The target is a bacterial holo-[acyl-carrier-protein] synthase.

Target sequence: MVRGIGNDIIEMERIRKALEKNSRFFTKLFTPREQEYLRSRKDFVQAVAGRFAAKEAVAKALGTGFRSFGMADIEILGDDIGKPVVLLSEKVRSAVKGGEDLQVMVTISHSRDHALATALAMEEVSH

Starting nanobody, numbered sequentially along the chain: QVQLQESGGGLVQAGGSLRLSCAASGNSRVINAMGWYRQAPGKEREFVAAIYPGGDTAYADSVKGRFTISRDNAKNTVYLQMNSLKPEDTAVYYCASLVYGYWGQGTQVTVSS

The two are predicted to dock like this:
């Protein structure tokens, strides 16, 4: 059952400037596993922009913003083929009604100058 | 037009040391966020070390305590000091600008047992 949908768009240059200005932008908003994954990507700024947009999109799909939890609480990794996988911390699940059954999917697209993400929040459905 | 040029590679015996240099030409902001990566034959390129704006650093677990990244802004250069080298450290080492996507051509490091 669909609970919400969200999207976000961000300029690559805004992310580049943030990364140049303050190391804490990268190290505080992303988990150590995310940081390792992102450093391995061919285009670091594009990868960070995509994940940043994805976290914003997820928060919008949940209807919460980042009031009760931070961006690092929405962990977005890649599977074996590079598809984004959303992992929600217990803090996120506790902040959302029915959060134990929550499943979130995300897709990320890029143009030359922007990253776009769309997130779909769903209640997990048994057989 | 930015170019990154690695130097300082070579052949060294296990337990030895090497210091790699990465000189950046052009835009001085290139070295604000820099990384070292390495690629051994038949393996994927892997992260080694990074230095961020403000001087914070990160290291791969396999090199912690043995390798040190540093930056000299006056020379527009980033260094990788490699101590206690092991045969497993044998690879081509690349420097990269994390936020601008520039890569050097690489320098070979070979550690013999």
């Amino acid at each position: 059952m669909v609970r919400g949908i969200g999207n976000d768009i961000i300029e690559m240059e805004r992310i580049r400037k943030a990364l140049e200005k303050n190391s804490r932008f990268f190290t505080k908003l992303f988990t150590p596993r995310e940081q390792e994954y992102l450093r391995s990507r061919k285009d670091f700024v594009q990868a960070v922009a995509g994940r940043f947009a994805a976290k914003e999109a997820v928060a919008k799909a949940l209807g919460t913003g980042f009031r009760s939890f931070g961006m690092a609480d929405i962990e977005i990794l890649g599977d074996d083929i590079g598809k984004p996988v959303v992992l929600l911390s217990e803090k996120v699940r506790s902040a959302v009604k029915g959060g134990e059954d929550l499943q979130v999917m995300v897709t990320i697209s890029h143009s030359r100058d922007h990253a776009l993400a769309t997130a779909l929040a769903m209640e997990e459905v048994s057989h | 037009q930015v170019q990154l040029q690695e130097s300082g590679g070579g052949l060294v015996q296990a337990g030895g040391s090497l210091r790699l240099s990465c000189a950046a030409s052009g835009n001085s902001r290139v070295i604000n966020a820099m990384g070292w990566y390495r690629q051994a034959p038949g393996k994927e390129r892997e992260f080694v070390a990074a230095i961020y704006p403000g001087g914070d650093t990160a290291y791969a677990d396999s090199v912690k305590g043995r390798f040190t990244i540093s930056r000299d802004n006056a020379k527009n250069t980033v260094y990788l000091q490699m101590n206690s080298l092991k045969p497993e450290d044998t690879a081509v080492y690349y420097c990269a600008s994390l936020v601008y996507g520039y890569w050097g051509q690489g320098t070979q490091v070979t550690v013999s047992s």

Every structure and binding outcome here is computed, and none has been measured.

## Step 1: A58S

Q: Is A58S predicted to be harmful or helpful?

A: Harmful, apparently, so the starting design remains the parent, the best design so far. Ala58, in the binder's CDR2 loop, only grazes the target's Arg39. Serine adds just a hydroxyl, yet the variant has no reliable pose. So faint a contact doesn't explain the loss.

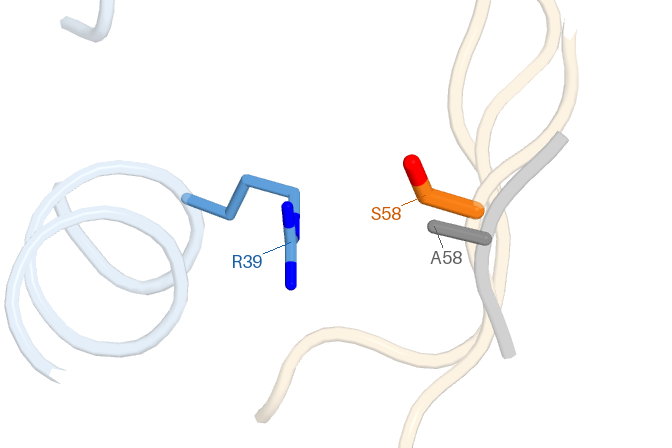
A58S near Arg39, with the old side chain in gray, the new one in orange and target residues in blue. Each close-up shows one of several predicted models, with close polar atoms joined by dashes; the text follows the consensus of the predictions, so the two can differ.

## Step 2: Y52I

Q: Does Y52I help or hurt predicted binding?

A: It hurts badly. In CDR2, Tyr52 rests against the target's Phe26 and hydrogen bonds to its Arg39. Isoleucine has neither ring nor hydroxyl, which may be why the variant cannot be placed with confidence.

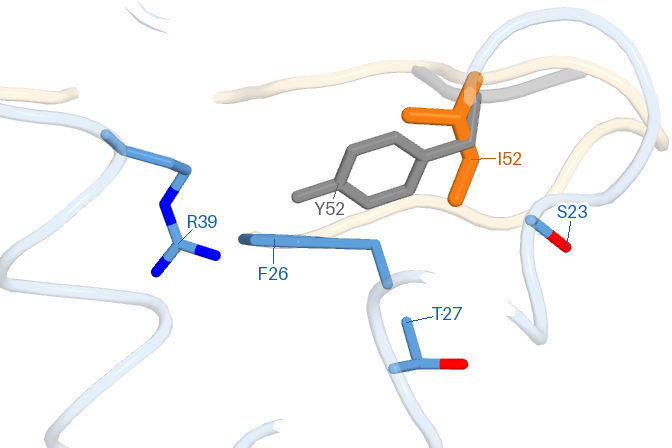
Y52I laid onto the parent's pose, with the target's Ser23, Phe26, Thr27 and Arg39.

## Step 3: V99N

Q: Is predicted binding preserved in the V99N variant?

A: No, it's reduced. Val99 in CDR3 nestles against the target's Arg16, Leu19 and Glu20, and its backbone hydrogen bonds to Arg16. With asparagine the pose becomes uncertain. A polar amide probably suits Leu19 and the carbon stretches of the charged residues less well than valine does.

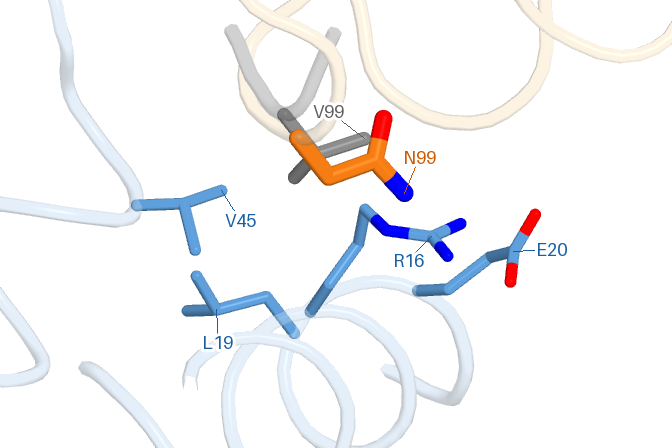
V99N beside the target's Arg16, Leu19, Glu20 and Val45.

## Step 4: Y100W

Q: What is the net effect of Y100W on modelled binding?

A: Essentially none, so the parent stays. Tyr100 in CDR3 leans on the target's Glu20 and hydrogen bonds to it. Tryptophan does both and also reaches the target's Arg16, but the extra surface brings no evident gain.

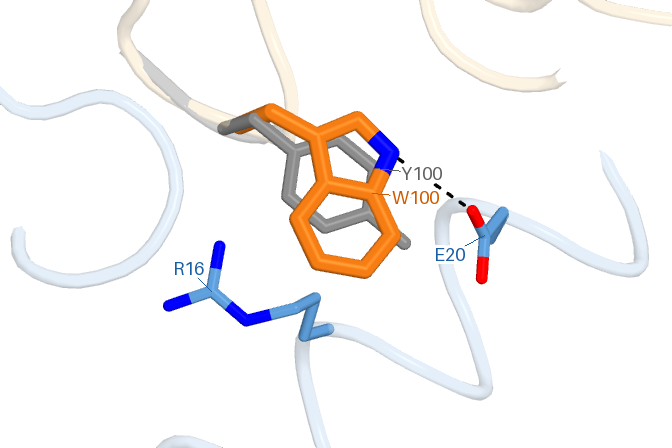
Y100W with the target's Arg16 and Glu20.

## Step 5: R29E

Q: Is R29E expected to be harmful or helpful?

A: Neither, apparently, and arginine stays. Arg29 in CDR1 forms a salt bridge with the target's Glu20, whereas glutamate puts two negative charges close together. That should be unfavorable, and the contacts don't show why it is tolerated.

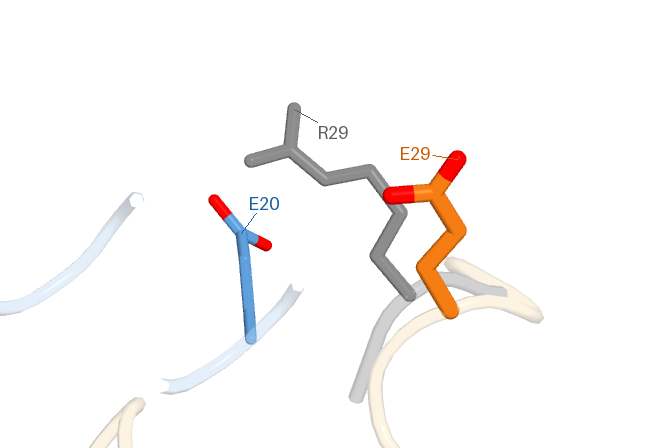
R29E next to the target's Glu20.

## Step 6: Y52R

Q: Does Y52R help or hurt in the model?

A: It hurts a great deal, leaving no dependable pose. Tyrosine offers a ring to the target's Phe26 and a hydrogen bond to its Arg39. Arginine removes the ring and would bring positive charge toward Arg39, a likely mismatch.

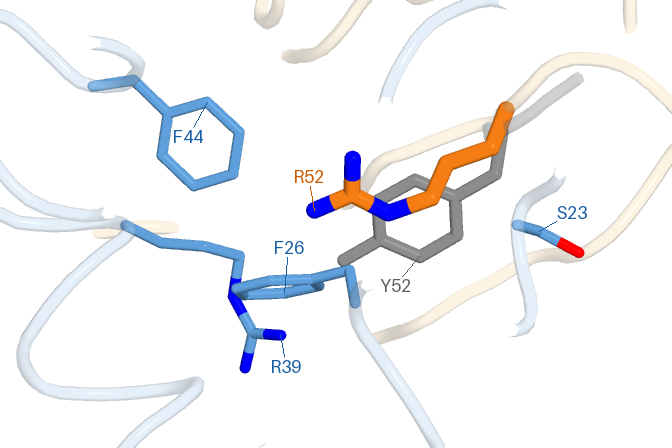
Y52R overlaid on the parent's pose, with the target's Ser23, Phe26, Arg39 and Phe44.

## Step 7: L98R

Q: Is binding expected to survive L98R?

A: No, it's sharply reduced. Leu98 in CDR3 makes a hydrophobic contact with the target's Phe44, while the arginine variant finds no convincing placement. A long, charged side chain is presumably a poor substitute on this nonpolar patch.

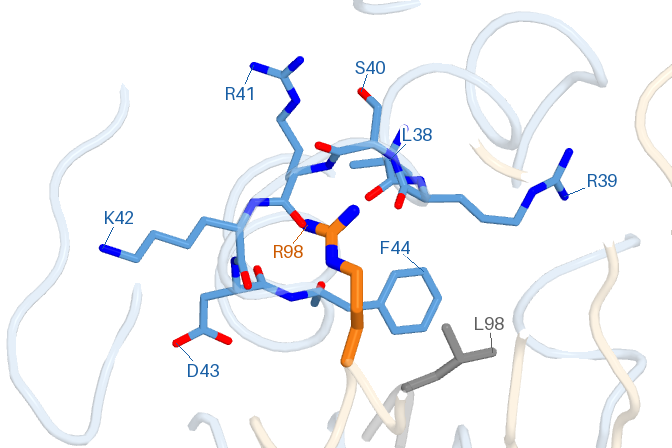
L98R overlaid on the parent's pose, with target residues Leu38 through Phe44.

## Step 8: Y100F

Q: What does Y100F do to predicted binding overall?

A: It has no net effect, and the parent keeps tyrosine. Phenylalanine still lies against the target's Glu20 but cannot hydrogen bond to it. Elsewhere, the binder's Asp56 gains packing against the target's Ser23. The hydroxyl at position 100 looks dispensable.

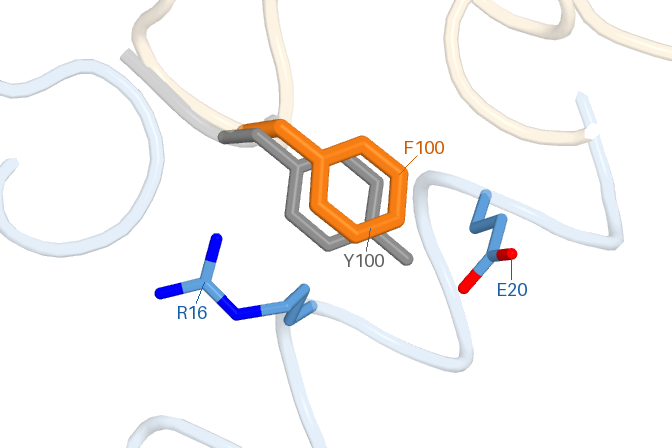
Y100F with the target's Arg16 and Glu20.

## Step 9: D56F

Q: Is D56F harmful or helpful to computed binding?

A: Harmful, it seems. Asp56 in CDR2 hydrogen bonds to the target's Ser23. Phenylalanine cannot replace that bond, and the binder's position becomes doubtful. This spot may prefer a small polar group to a bulky ring.

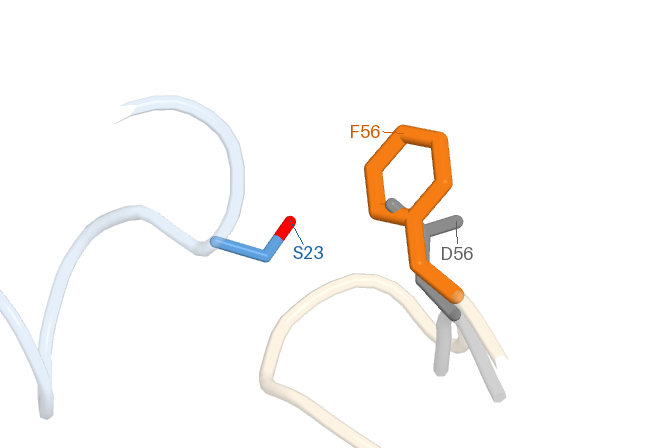
D56F beside the target's Ser23.

## Step 10: Y52T

Q: Does Y52T help or hurt the prediction?

A: It hurts, though less than isoleucine or arginine did, and again no trustworthy pose emerges. Threonine has a hydroxyl but is probably too short to span the target's Phe26 and Arg39 as tyrosine does.

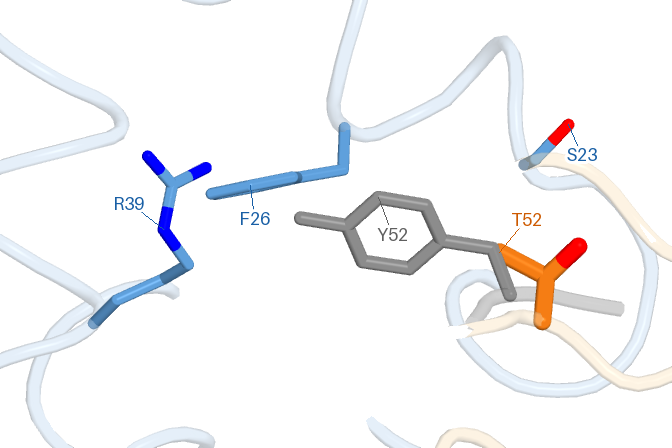
Y52T laid onto the parent's pose, with the target's Ser23, Phe26 and Arg39.

## Step 11: A33N

Q: Is predicted binding preserved with A33N?

A: Preserved and improved, making this the new parent. Ala33 in CDR1 has no consistent contact with the target. Asparagine hydrogen bonds to the backbone of the target's Leu19, so its compact amide appears to turn an idle position into an anchor.

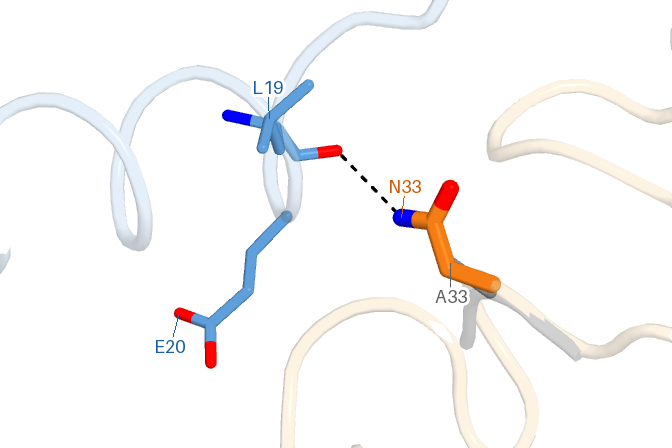
A33N with the target's Leu19 and Glu20.

## Step 12: P53A

Q: What is the net predicted effect of adding P53A?

A: A large gain, and the A33N/P53A design becomes the parent. In CDR2, both proline and alanine merely brush the target around Lys21 to Ser23, so the benefit seems indirect. The binder's Arg29 now presses against the target's Glu20, Asn32 hydrogen bonds to Glu20's backbone, and Tyr52 reaches the target's Thr27. Tyr52's packing and Asp56's hydrogen bond with the target's Ser23 are lost. Removing proline's rigid ring may let the loops settle better.

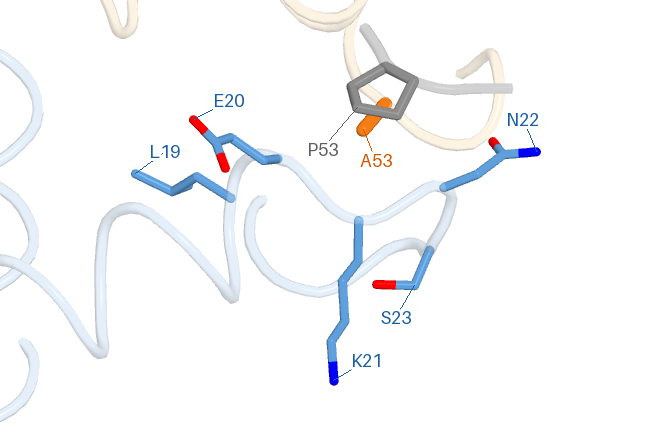
P53A alongside target residues Leu19 through Ser23.

## Step 13: A58Y

Q: Is A58Y predicted to be harmful or helpful?

A: Very harmful, apparently. Tyrosine packs against the target's Arg39, which alanine hardly reaches. But Arg29's packing and Asn32's backbone bond with the target's Glu20 disappear, as does a hydrogen bond from the binder's Gly54 backbone to the target's Asn22. The ring may nudge the binder out of place.

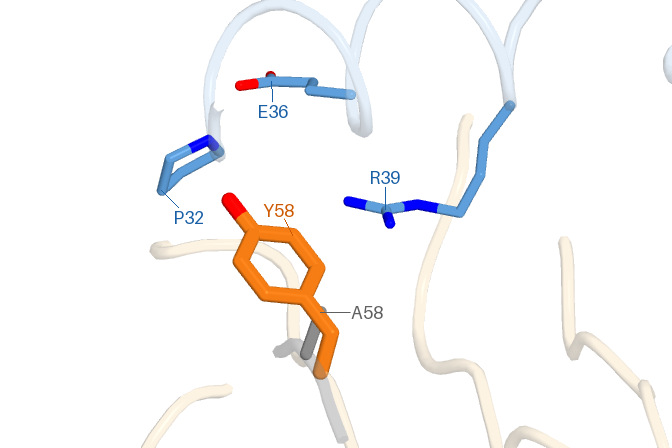
A58Y with the target's Pro32, Glu36 and Arg39.

## Step 14: G54D

Q: Does G54D help or hurt modelled binding?

A: It hurts severely. In CDR2, Gly54's backbone bond to the target's Asn22 gives way to an aspartate that touches and hydrogen bonds to the target's Ser23. Arg29's packing and Asn32's backbone bond with Glu20 go, and Asp56 stops packing against the target's Arg24. The loop may need glycine's small size or flexibility.

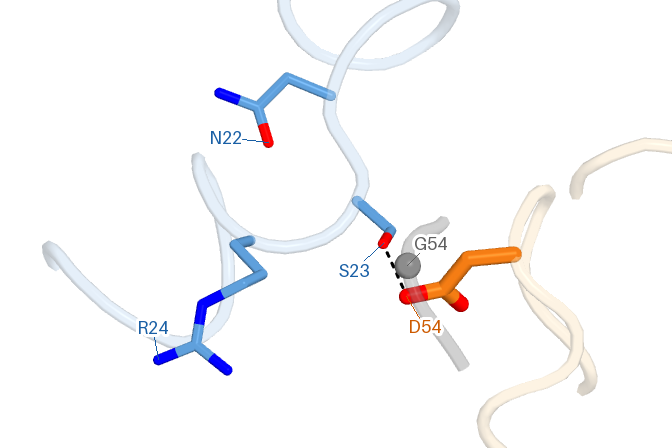
G54D near the target's Asn22, Ser23 and Arg24.

## Step 15: R29E

Q: Is predicted binding preserved when R29E is made in the A33N/P53A parent?

A: No, it's reduced. Arg29 here has both packing and a salt bridge with the target's Glu20, and glutamate replaces them with like charges side by side. The binder's Asn32 and Gly54 also lose their hydrogen bonds, and Asp56 its packing against the target's Arg24. This change was neutral in step 5, so the newer fit seems to depend more on arginine.

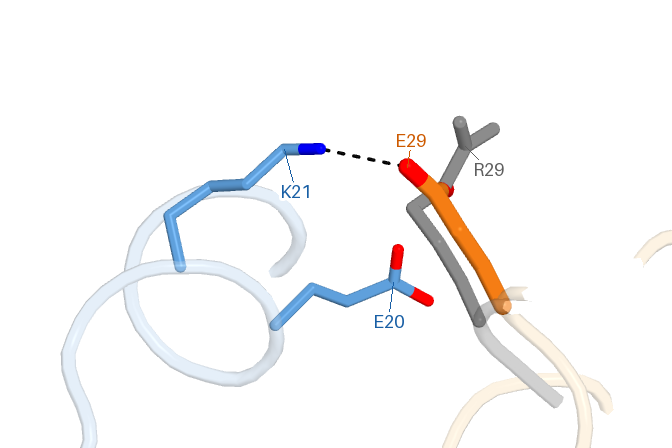
R29E with the target's Glu20 and Lys21.

## Step 16: N33Y

Q: What is the net effect of N33Y on expected binding?

A: A net loss. Like asparagine, tyrosine hydrogen bonds to the target's Leu19 backbone, and it adds packing against Leu19, Phe26 and Phe44. Yet the binder's Asn32 and Gly54 bonds vanish, along with Asp56's packing against the target's Arg24. The ring's bulk probably disturbs more than it contributes.

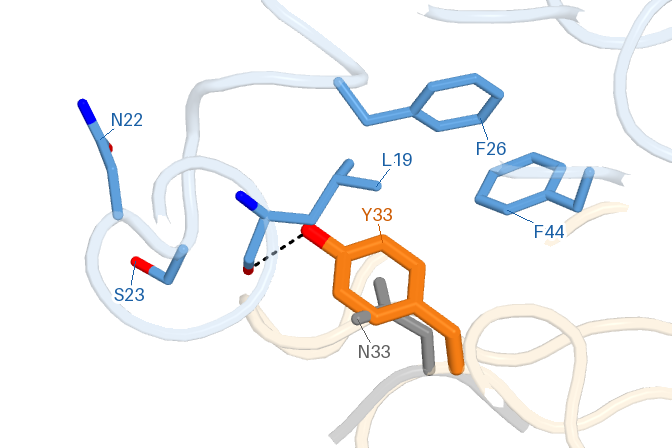
N33Y among the target's Leu19, Asn22, Ser23, Phe26 and Phe44.

## Step 17: D56Y

Q: Is D56Y harmful or helpful in the model?

A: Harmful, apparently. In this parent, Asp56 sits against the target's Arg24 and Thr27, with a salt bridge to the first and a hydrogen bond to the second. The tyrosine variant takes a different pose, with the ring on the target's Arg16. As with phenylalanine, an aromatic seems ill suited to this polar site.

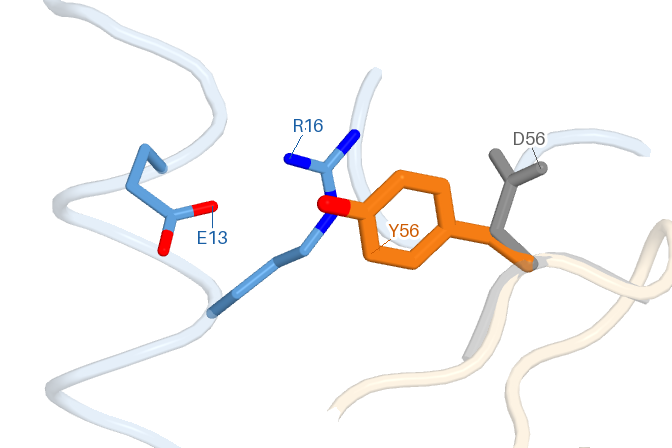
D56Y with the parent laid onto the new pose, showing the target's Glu13 and Arg16.

## Step 18: G54S

Q: Does G54S help or hurt predicted binding?

A: It hurts badly. Serine only skims the target's Ser23 and Arg24, and glycine's bond to Asn22 is gone. The binder's Asn32 trades its bond to the target's Glu20 backbone for another to the same residue, while Arg29 and Asp56 lose packing against Glu20 and Thr27, respectively. Even a small, neutral side chain seems too much.

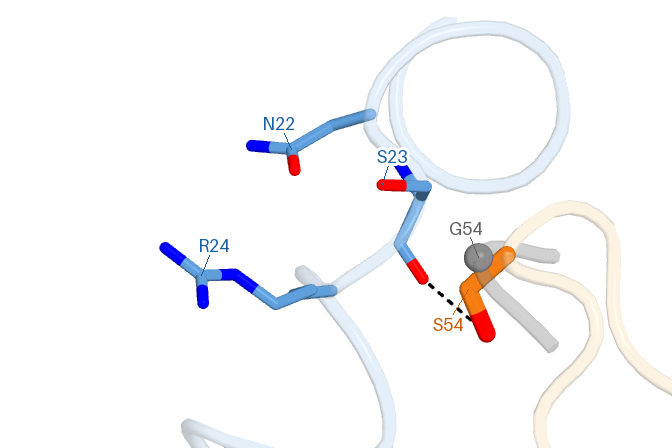
G54S near the target's Asn22, Ser23 and Arg24.

## Step 19: G54E

Q: Is computed binding preserved in the G54E variant?

A: No, it's greatly reduced. Glutamate lies against the target's Ser23, as Tyr52 now does, but the bond to Asn22 is lost. So are Arg29's packing and the bonds from Asn32 and Asn33 to the target's backbone. Since serine also fares badly, the likely problem is losing glycine rather than adding charge.

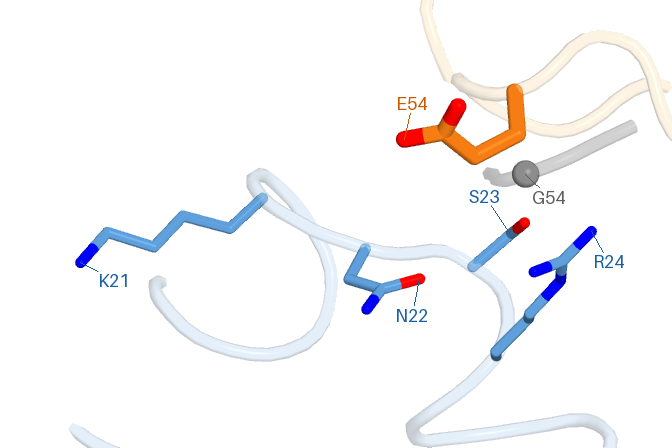
G54E alongside target residues Lys21 through Arg24.

## What the target wants

The best design is A33N/P53A. It is predicted to bind far better than the start, with moderate confidence in its interface.

Final sequence: QVQLQESGGGLVQAGGSLRLSCAASGNSRVINNMGWYRQAPGKEREFVAAIYAGGDTAYADSVKGRFTISRDNAKNTVYLQMNSLKPEDTAVYYCASLVYGYWGQGTQVTVSS

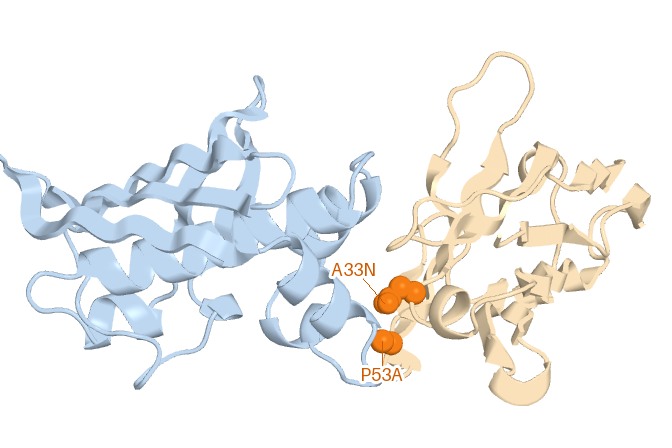
The final complex, with the target pale blue, the binder pale orange and the changed side chains as orange spheres.

The predictions favor hydrophobic side chains on the target's nonpolar patch: Leu98 against Phe44, and Val99 against Leu19, Phe44, Val45 and the side of Arg16. They favor Tyr52 to span the target's Phe26, Thr27 and Arg39. The framework's Tyr37 and Phe47 also meet Arg39, though neither is varied here.

Among polar contacts, they favor Arg29 opposite the target's Glu20, Asp56 opposite Arg24 and Thr27, and a compact Asn33 bonding to the Leu19 backbone, with Asn32 bonding to the backbone next door. CDR2 does best with alanine at 53 and 58 and glycine at 54, while position 100 accepts any of the aromatics tried.

The predictions disfavor replacing Tyr52 or Gly54, arginine at 98, asparagine at 99, glutamate at 29 in the final design, and large rings at 33, 56 or 58. A new contact on this target often comes at the expense of several existing ones.